Client: How does a binder grip a sheet where exposed aromatic rings lie among hydroxyls and acidic side chains? My target is a Bacteroidota protein containing a secretion system C-terminal sorting domain.

The target sequence: MKKFLLSLLGIAMLFQFATAEKPAASSKRVIDIYEQEKVLFSTSDSYSGSITKVEVYTLSWSLLLTQEYSGVYSCSTDVSTLGSGNYIVKVTTTKTSYAERFNL

The starting 88-residue minibinder: EEEEEEERERMKRRLLRLVRRAVREIEEEVGEEEAERFYRHIERAIRRGFAERLSRVSVLRLIQDIAGNYSAPLARAILQVIREFRRQ

Predicted starting complex, target first:
């Protein structure tokens, strides 16, 4: 019961920021995620903290893949074991987390 | 076989050129000494990756991992290279 409540609250807050707070502010930097050839390339800026974890979920938030990092400003995560379809990638840093949908 | 080797050599040279340009563009932000050290590190990794016949994407993973241990500006510069490199 607690896990569902925390999960739903976290998702709602992430979607709120992802949908409402995508301004082209000149000085703000964000977590940037780029997929190529079944590799997720993730980058964080100084304000967002360093990356400690990248997770991939189904659209119903079932965890498919986890990779931990030692606090890096960029990393790459192999998703070649995943089939074609839509997924959610969640990047966790020392300061925040950010999630977005991607397609394979 | 000769055509594949020349194509991979051109790919290597193009990637090195993109990285040099990207690092040069942020040199003022990170300083000349760090920019030079970073470029030599990435150059060695790219040359070794191609010599070991790593795939294109594996070389990109390698340089992204290196950049992530340097700084956010250098990591950003390498991601931009990765995006540009795909378009060719």
């Amino acid at each position: 019961m607690k896990k569902f409540l925390l999960s739903l609250l976290g998702i709602a807050m992430l979607f709120q920021f992802a949908t409402a707070e995508k301004p082209a502010a000149s000085s703000k930097r964000v977590i940037d995620i780029y997929e190529q050839e079944k590799v997720l390339f993730s980058t964080s800026d100084s304000y967002s903290g360093s990356i400690t974890k990248v997770e991939v979920y189904t659209l119903s938030w079932s965890l498919l893949l986890t990779q931990e990092y030692s606090g890096v400003y960029s990393c790459s995560t192999d998703v070649s074991t995943l089939g074609s379809g839509n997924y959610i990638v969640k990047v966790t840093t020392t300061k925040t987390s950010y999630a977005e949908r991607f397609n394979l | 076989e000769e055509e594949e080797e020349e194509e991979r050599e051109r790919m290597k040279r193009r990637l090195l050129r993109l990285v040099r340009r990207a690092v040069r563009e942020i040199e003022e932000e990170v300083g000349e000494e760090e920019a030079e050290r970073f470029y030599r590190h990435i150059e060695r990794a790219i040359r070794r990756g191609f010599a070991e016949r790593l795939s294109r994407v594996s070389v990109l993973r390698l340089i992204q991992d290196i950049a992530g241990n340097y700084s956010a500006p250098l990591a950003r510069a390498i991601l931009q290279v990765i995006r540009e490199f795909r378009r060719q």

Consultant: It has to cover the rings while leaving the polar groups with partners. Here the binder's third and fourth helices lie across the target's Tyr34, Phe41 and Tyr73. Every structure and binding outcome we discuss is computed, not measured.

Client: Is the V57I variant a stronger binder than the starting design?

Consultant: Yes, it's predicted to be stronger, and it becomes the working design. In helix 3, Val57 rests against the target's Glu37 and Val39. Isoleucine's extra carbon extends that contact to Gln36 and Phe41, which probably outweighs a hydrogen bond lost between binder Gln64 and target Ser74.

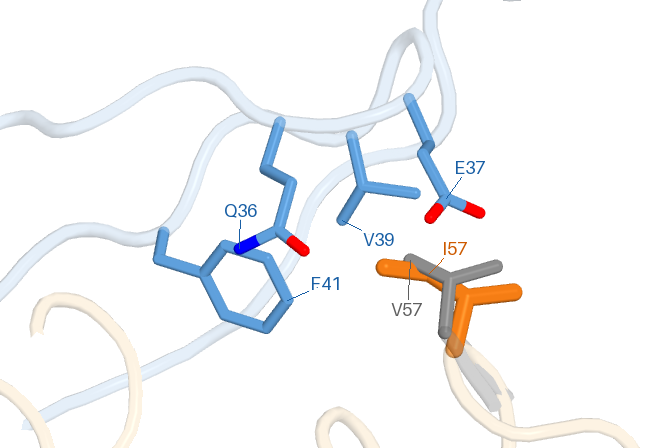
V57I, with the old side chain gray, the new one orange, and target Gln36, Glu37, Val39 and Phe41 blue. The close-ups each come from a single predicted structure, whose polar contacts are dashed; only those that persist from model to model count as bonds in the text.

Client: With R61F, does the binder become less sticky toward the target?

Consultant: Yes, far less sticky in the prediction. Arg61, in helix 3, lies along target Val39 and Phe41 and hydrogen-bonds to Ser76. Phenylalanine's ring cannot make those bonds, which may be why no reliable binding arrangement emerges.

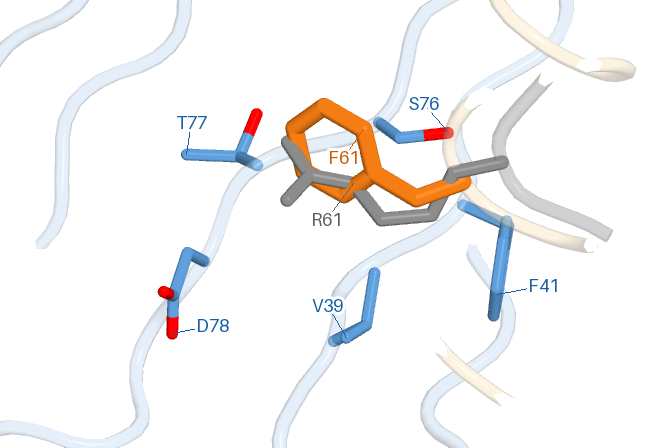
R61F with target Val39, Phe41 and Ser76.

Client: Is Q64R an upgrade over the working design for binding?

Consultant: No, it's a large predicted downgrade. Gln64, in helix 3, nestles against target Phe41, Ser74 and Cys75 and hydrogen-bonds to Thr43. A longer, charged arginine may not fit, though the variant's placement is too uncertain to tell.

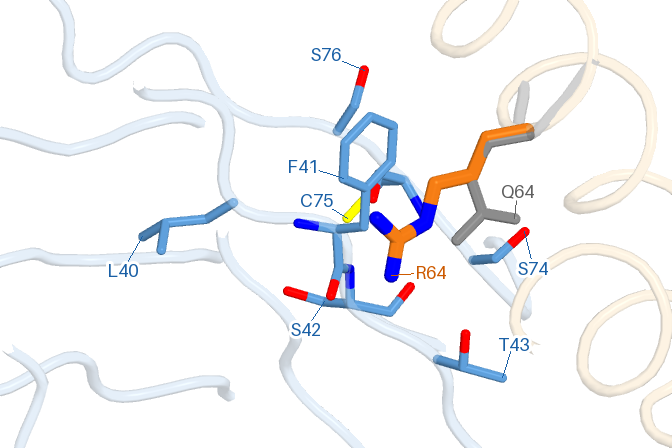
Q64R laid onto the earlier pose, with target Phe41, Thr43, Ser74 and Cys75.

Client: Is D65L an upgrade?

Consultant: No, a computed downgrade. Asp65, in helix 3, only grazes target Cys75 and Ser76 here, and leucine finds no lasting contact. The aspartate does hydrogen-bond to Ser76 in the starting design, so a polar group may suit this edge.

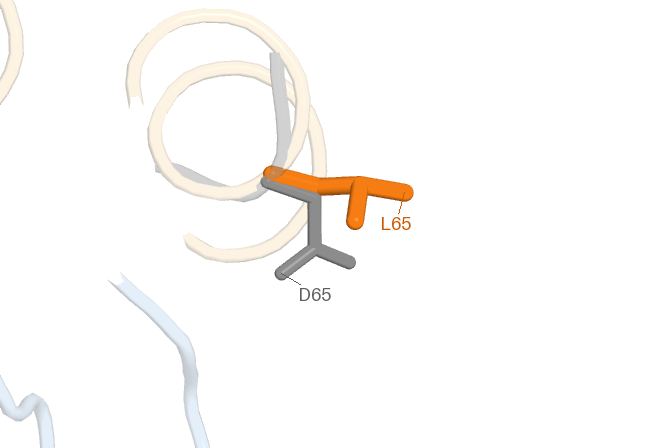
D65L, with the old binder laid onto the new pose and no target residue near enough to draw.

Client: Tell me plainly whether R61L helps or harms binding.

Consultant: It's predicted to harm it badly, leaving no trustworthy docked position. Like phenylalanine, leucine offers a greasy surface but nothing to replace arginine's bonds to target Ser76. Hydrophobic contact alone seems insufficient here.

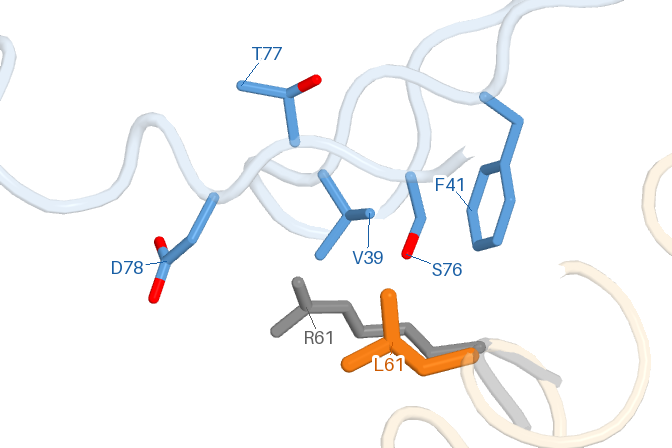
R61L laid onto the earlier pose, with target Val39, Phe41 and Ser76.

Client: Is G68I a stronger binder than the working design?

Consultant: No, it's modelled as far weaker, with no dependable placement. Gly68, in helix 3, makes backbone hydrogen bonds to target Tyr73 and Ser74. A branched side chain plausibly obstructs that close approach or strains the backbone.

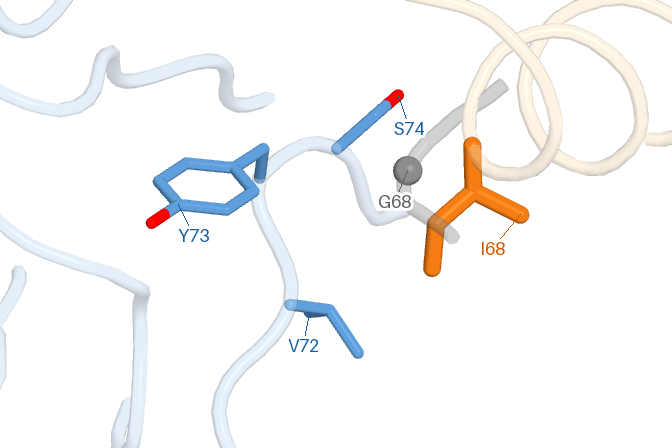
G68I with target Val72, Tyr73 and Ser74.

Client: Does R83N make the binder less sticky?

Consultant: Yes, it's expected to be much less sticky. In helix 4, Arg83 forms a salt bridge with target Asp32 and leans on Tyr34. Short, neutral asparagine loses the bridge and scarcely reaches the ring. Binder Leu79 and Ile82 also lose contacts, suggesting the whole patch loosens.

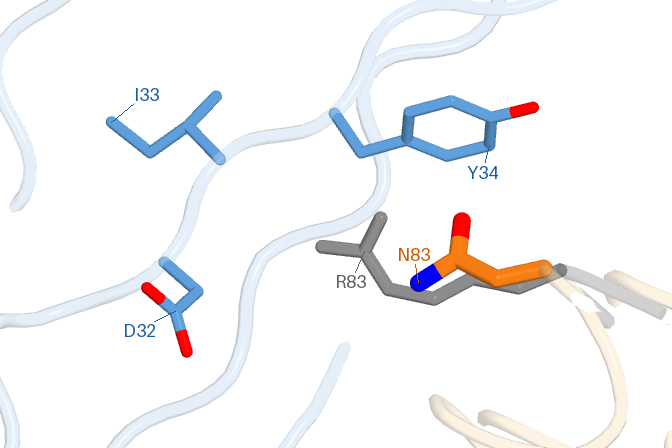
R83N with target Asp32, Ile33 and Tyr34.

Client: Is Q64Y an upgrade over the working design?

Consultant: No, it's a predicted downgrade. Tyrosine keeps glutamine's contacts and adds hydrogen bonds to the target backbone at Ser42 and Thr43. However, binder Arg56 and Ile57 let go of target Gln36, and binder Leu60 leaves target Phe41. Accommodating the ring may cost more than it gains.

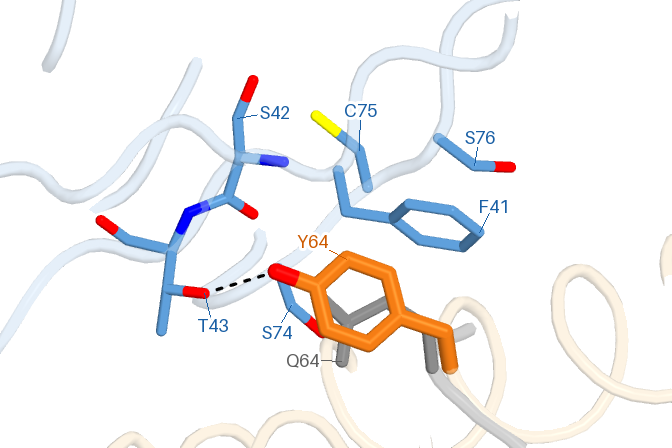
Q64Y with target Phe41, Ser42, Thr43 and Ser74.

Client: Is R86T an upgrade?

Consultant: Yes, a computed upgrade, and it joins V57I in the working design. Arg86, in helix 4, touches only target Gln36 at this stage. Threonine keeps that contact and hydrogen-bonds to target Tyr34, while binder Leu79 reaches target Phe41. A compact polar residue may seat the helix better, even though binder Arg56 loses its bond to Gln36.

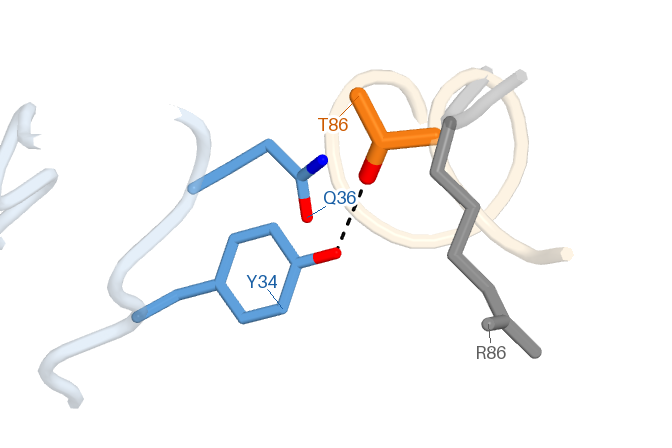
R86T with target Tyr34 and Gln36.

Client: Does A72L help or harm binding?

Consultant: Neither, really, by the prediction, so alanine stays. Ala72, in helix 4, meets target Asp45, Ser46 and Tyr73. Leucine adds Ser44, but binder Leu79 loses touch with target Tyr34, Phe41 and Thr43. The gains and losses appear to cancel.

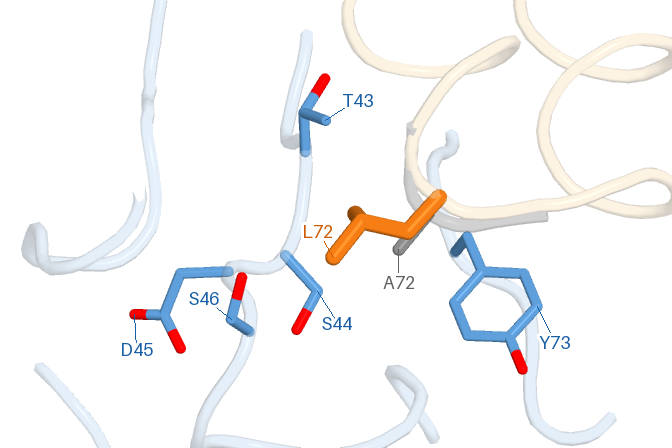
A72L with target Ser44, Asp45, Ser46 and Tyr73.

Client: Is the I82M variant a stronger binder?

Consultant: No, it's predicted to be far weaker. Ile82, in helix 4, spans target Tyr34 and Phe41. Methionine holds only Phe41, and binder Leu79 loses both rings. Isoleucine's stiffer, branched shape probably supports this cluster better than a flexible chain.

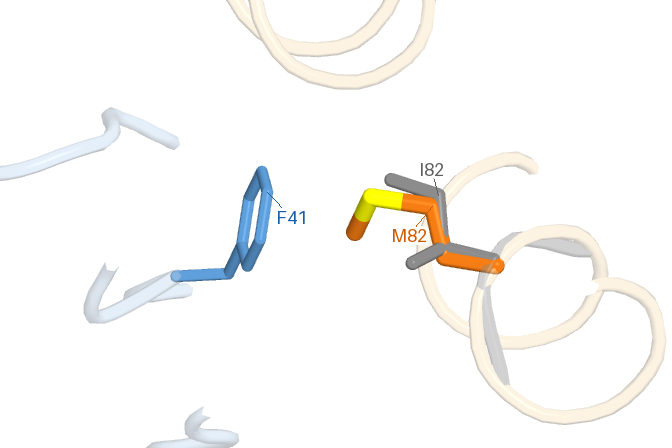
I82M with target Phe41, the old binder laid onto the new pose.

Client: With G68Q, does the binder become less sticky?

Consultant: Yes, far less sticky as modelled. Glutamine preserves the backbone bonds to target Tyr73 and Ser74 and even reaches Val72, so the contacts don't explain the drop. With both replacements faring poorly, this position may need a backbone shape that glycine adopts most easily.

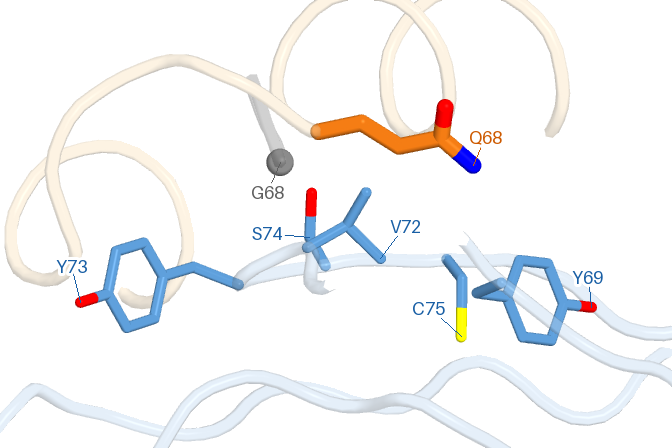
G68Q with target Val72, Tyr73 and Ser74.

Client: Is A67E an upgrade over the working design?

Consultant: No, it's a large predicted downgrade. Ala67, in helix 3, just brushes target Ser74. Glutamate finds no stable partner, and binder Gln64 and Gly68 lose their backbone bonds to the target's Tyr73–Ser74 stretch. Its size or charge presumably disturbs that close fit.

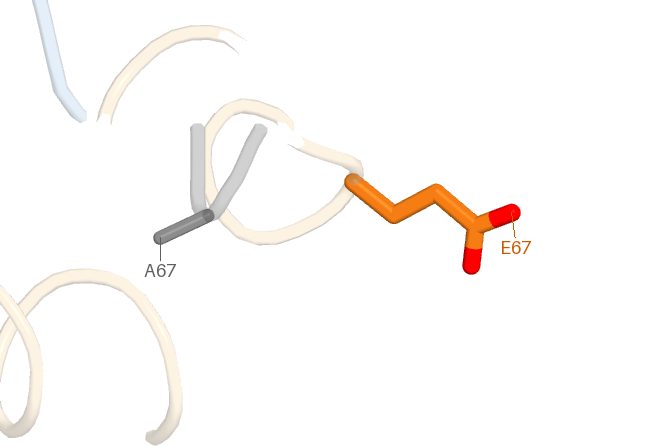
A67E, with the old binder laid onto the new pose and no target residue near enough to draw.

Client: Is R83D an upgrade?

Consultant: No, a steep downgrade in the prediction. Aspartate still touches target Tyr34, but the salt bridge to Asp32 is gone and the two acids may repel. As with asparagine, losing arginine's reach and positive charge is the likely cost.

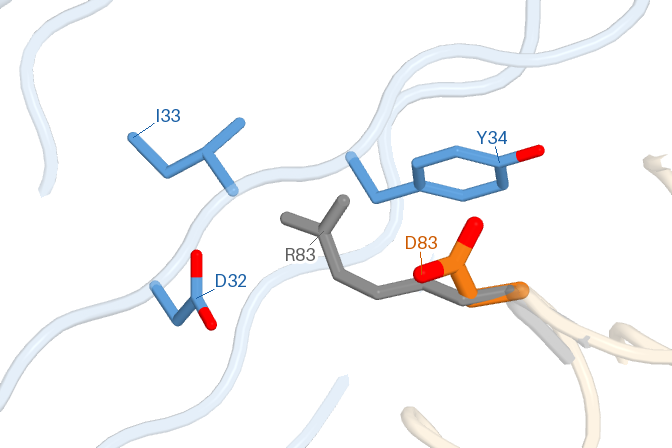
R83D with target Asp32, Ile33 and Tyr34.

Client: Plainly, does L79F help or harm binding?

Consultant: It's predicted to help, and the working design takes it on. Leu79, in helix 4, already contacts target Asp32, Tyr34, Phe41 and Thr43. Phenylalanine keeps these and adds Ile33 and Ser42, its broad ring apparently covering the sheet more fully. Binder Arg76 also gains a hydrogen bond to the backbone of target Val30.

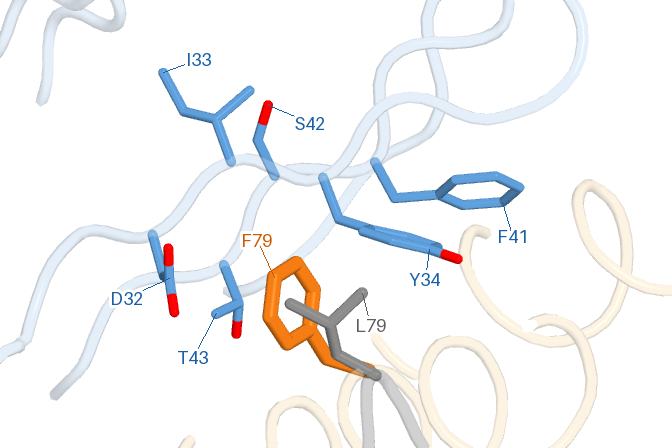
L79F with target Asp32, Ile33, Tyr34, Phe41, Ser42 and Thr43.

Client: Is R56K a stronger binder than the working design?

Consultant: No, it's computed to be about equivalent, so arginine stays. Either side chain at this helix 3 position forms a salt bridge with target Glu37, suggesting that the charge matters more than its carrier.

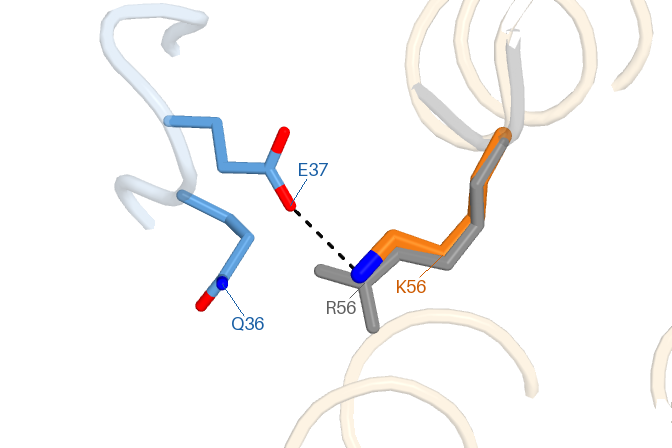
R56K with target Gln36 and Glu37.

Client: Which design comes out best overall?

Consultant: V57I+R86T+L79F, which is predicted to bind far better than the start, with a confidently modelled interface.

Its sequence: EEEEEEERERMKRRLLRLVRRAVREIEEEVGEEEAERFYRHIERAIRRGFAERLSRISVLRLIQDIAGNYSAPLARAIFQVIREFTRQ

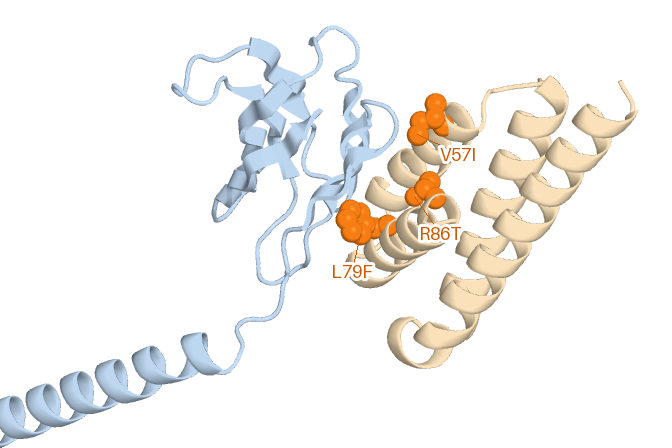
The final complex, with the target pale blue, the binder pale orange and the changed side chains as orange spheres.

Client: So what does this target want from a binder?

Consultant: The predictions favor well-fitted hydrophobic cover over target Tyr34 and Phe41, supplied by binder Ile57, Leu60, Phe79 and Ile82, with a compact, polar Thr86 alongside. Against the target's Tyr73–Ser76 stretch, they favor hydrogen-bonding side chains at binder Arg61, Gln64 and Asp65, and minimal bulk at Ala67 and Gly68.

They accept arginine or lysine at binder position 56, and prefer arginine at 83, although its salt bridge to target Asp32 is absent from the final model, where it rests on Tyr34. In the binder, they argue against greasy replacements at 61 or 65, larger residues at 64, 67 or 68, methionine at 82, and short neutral or acidic side chains at 83.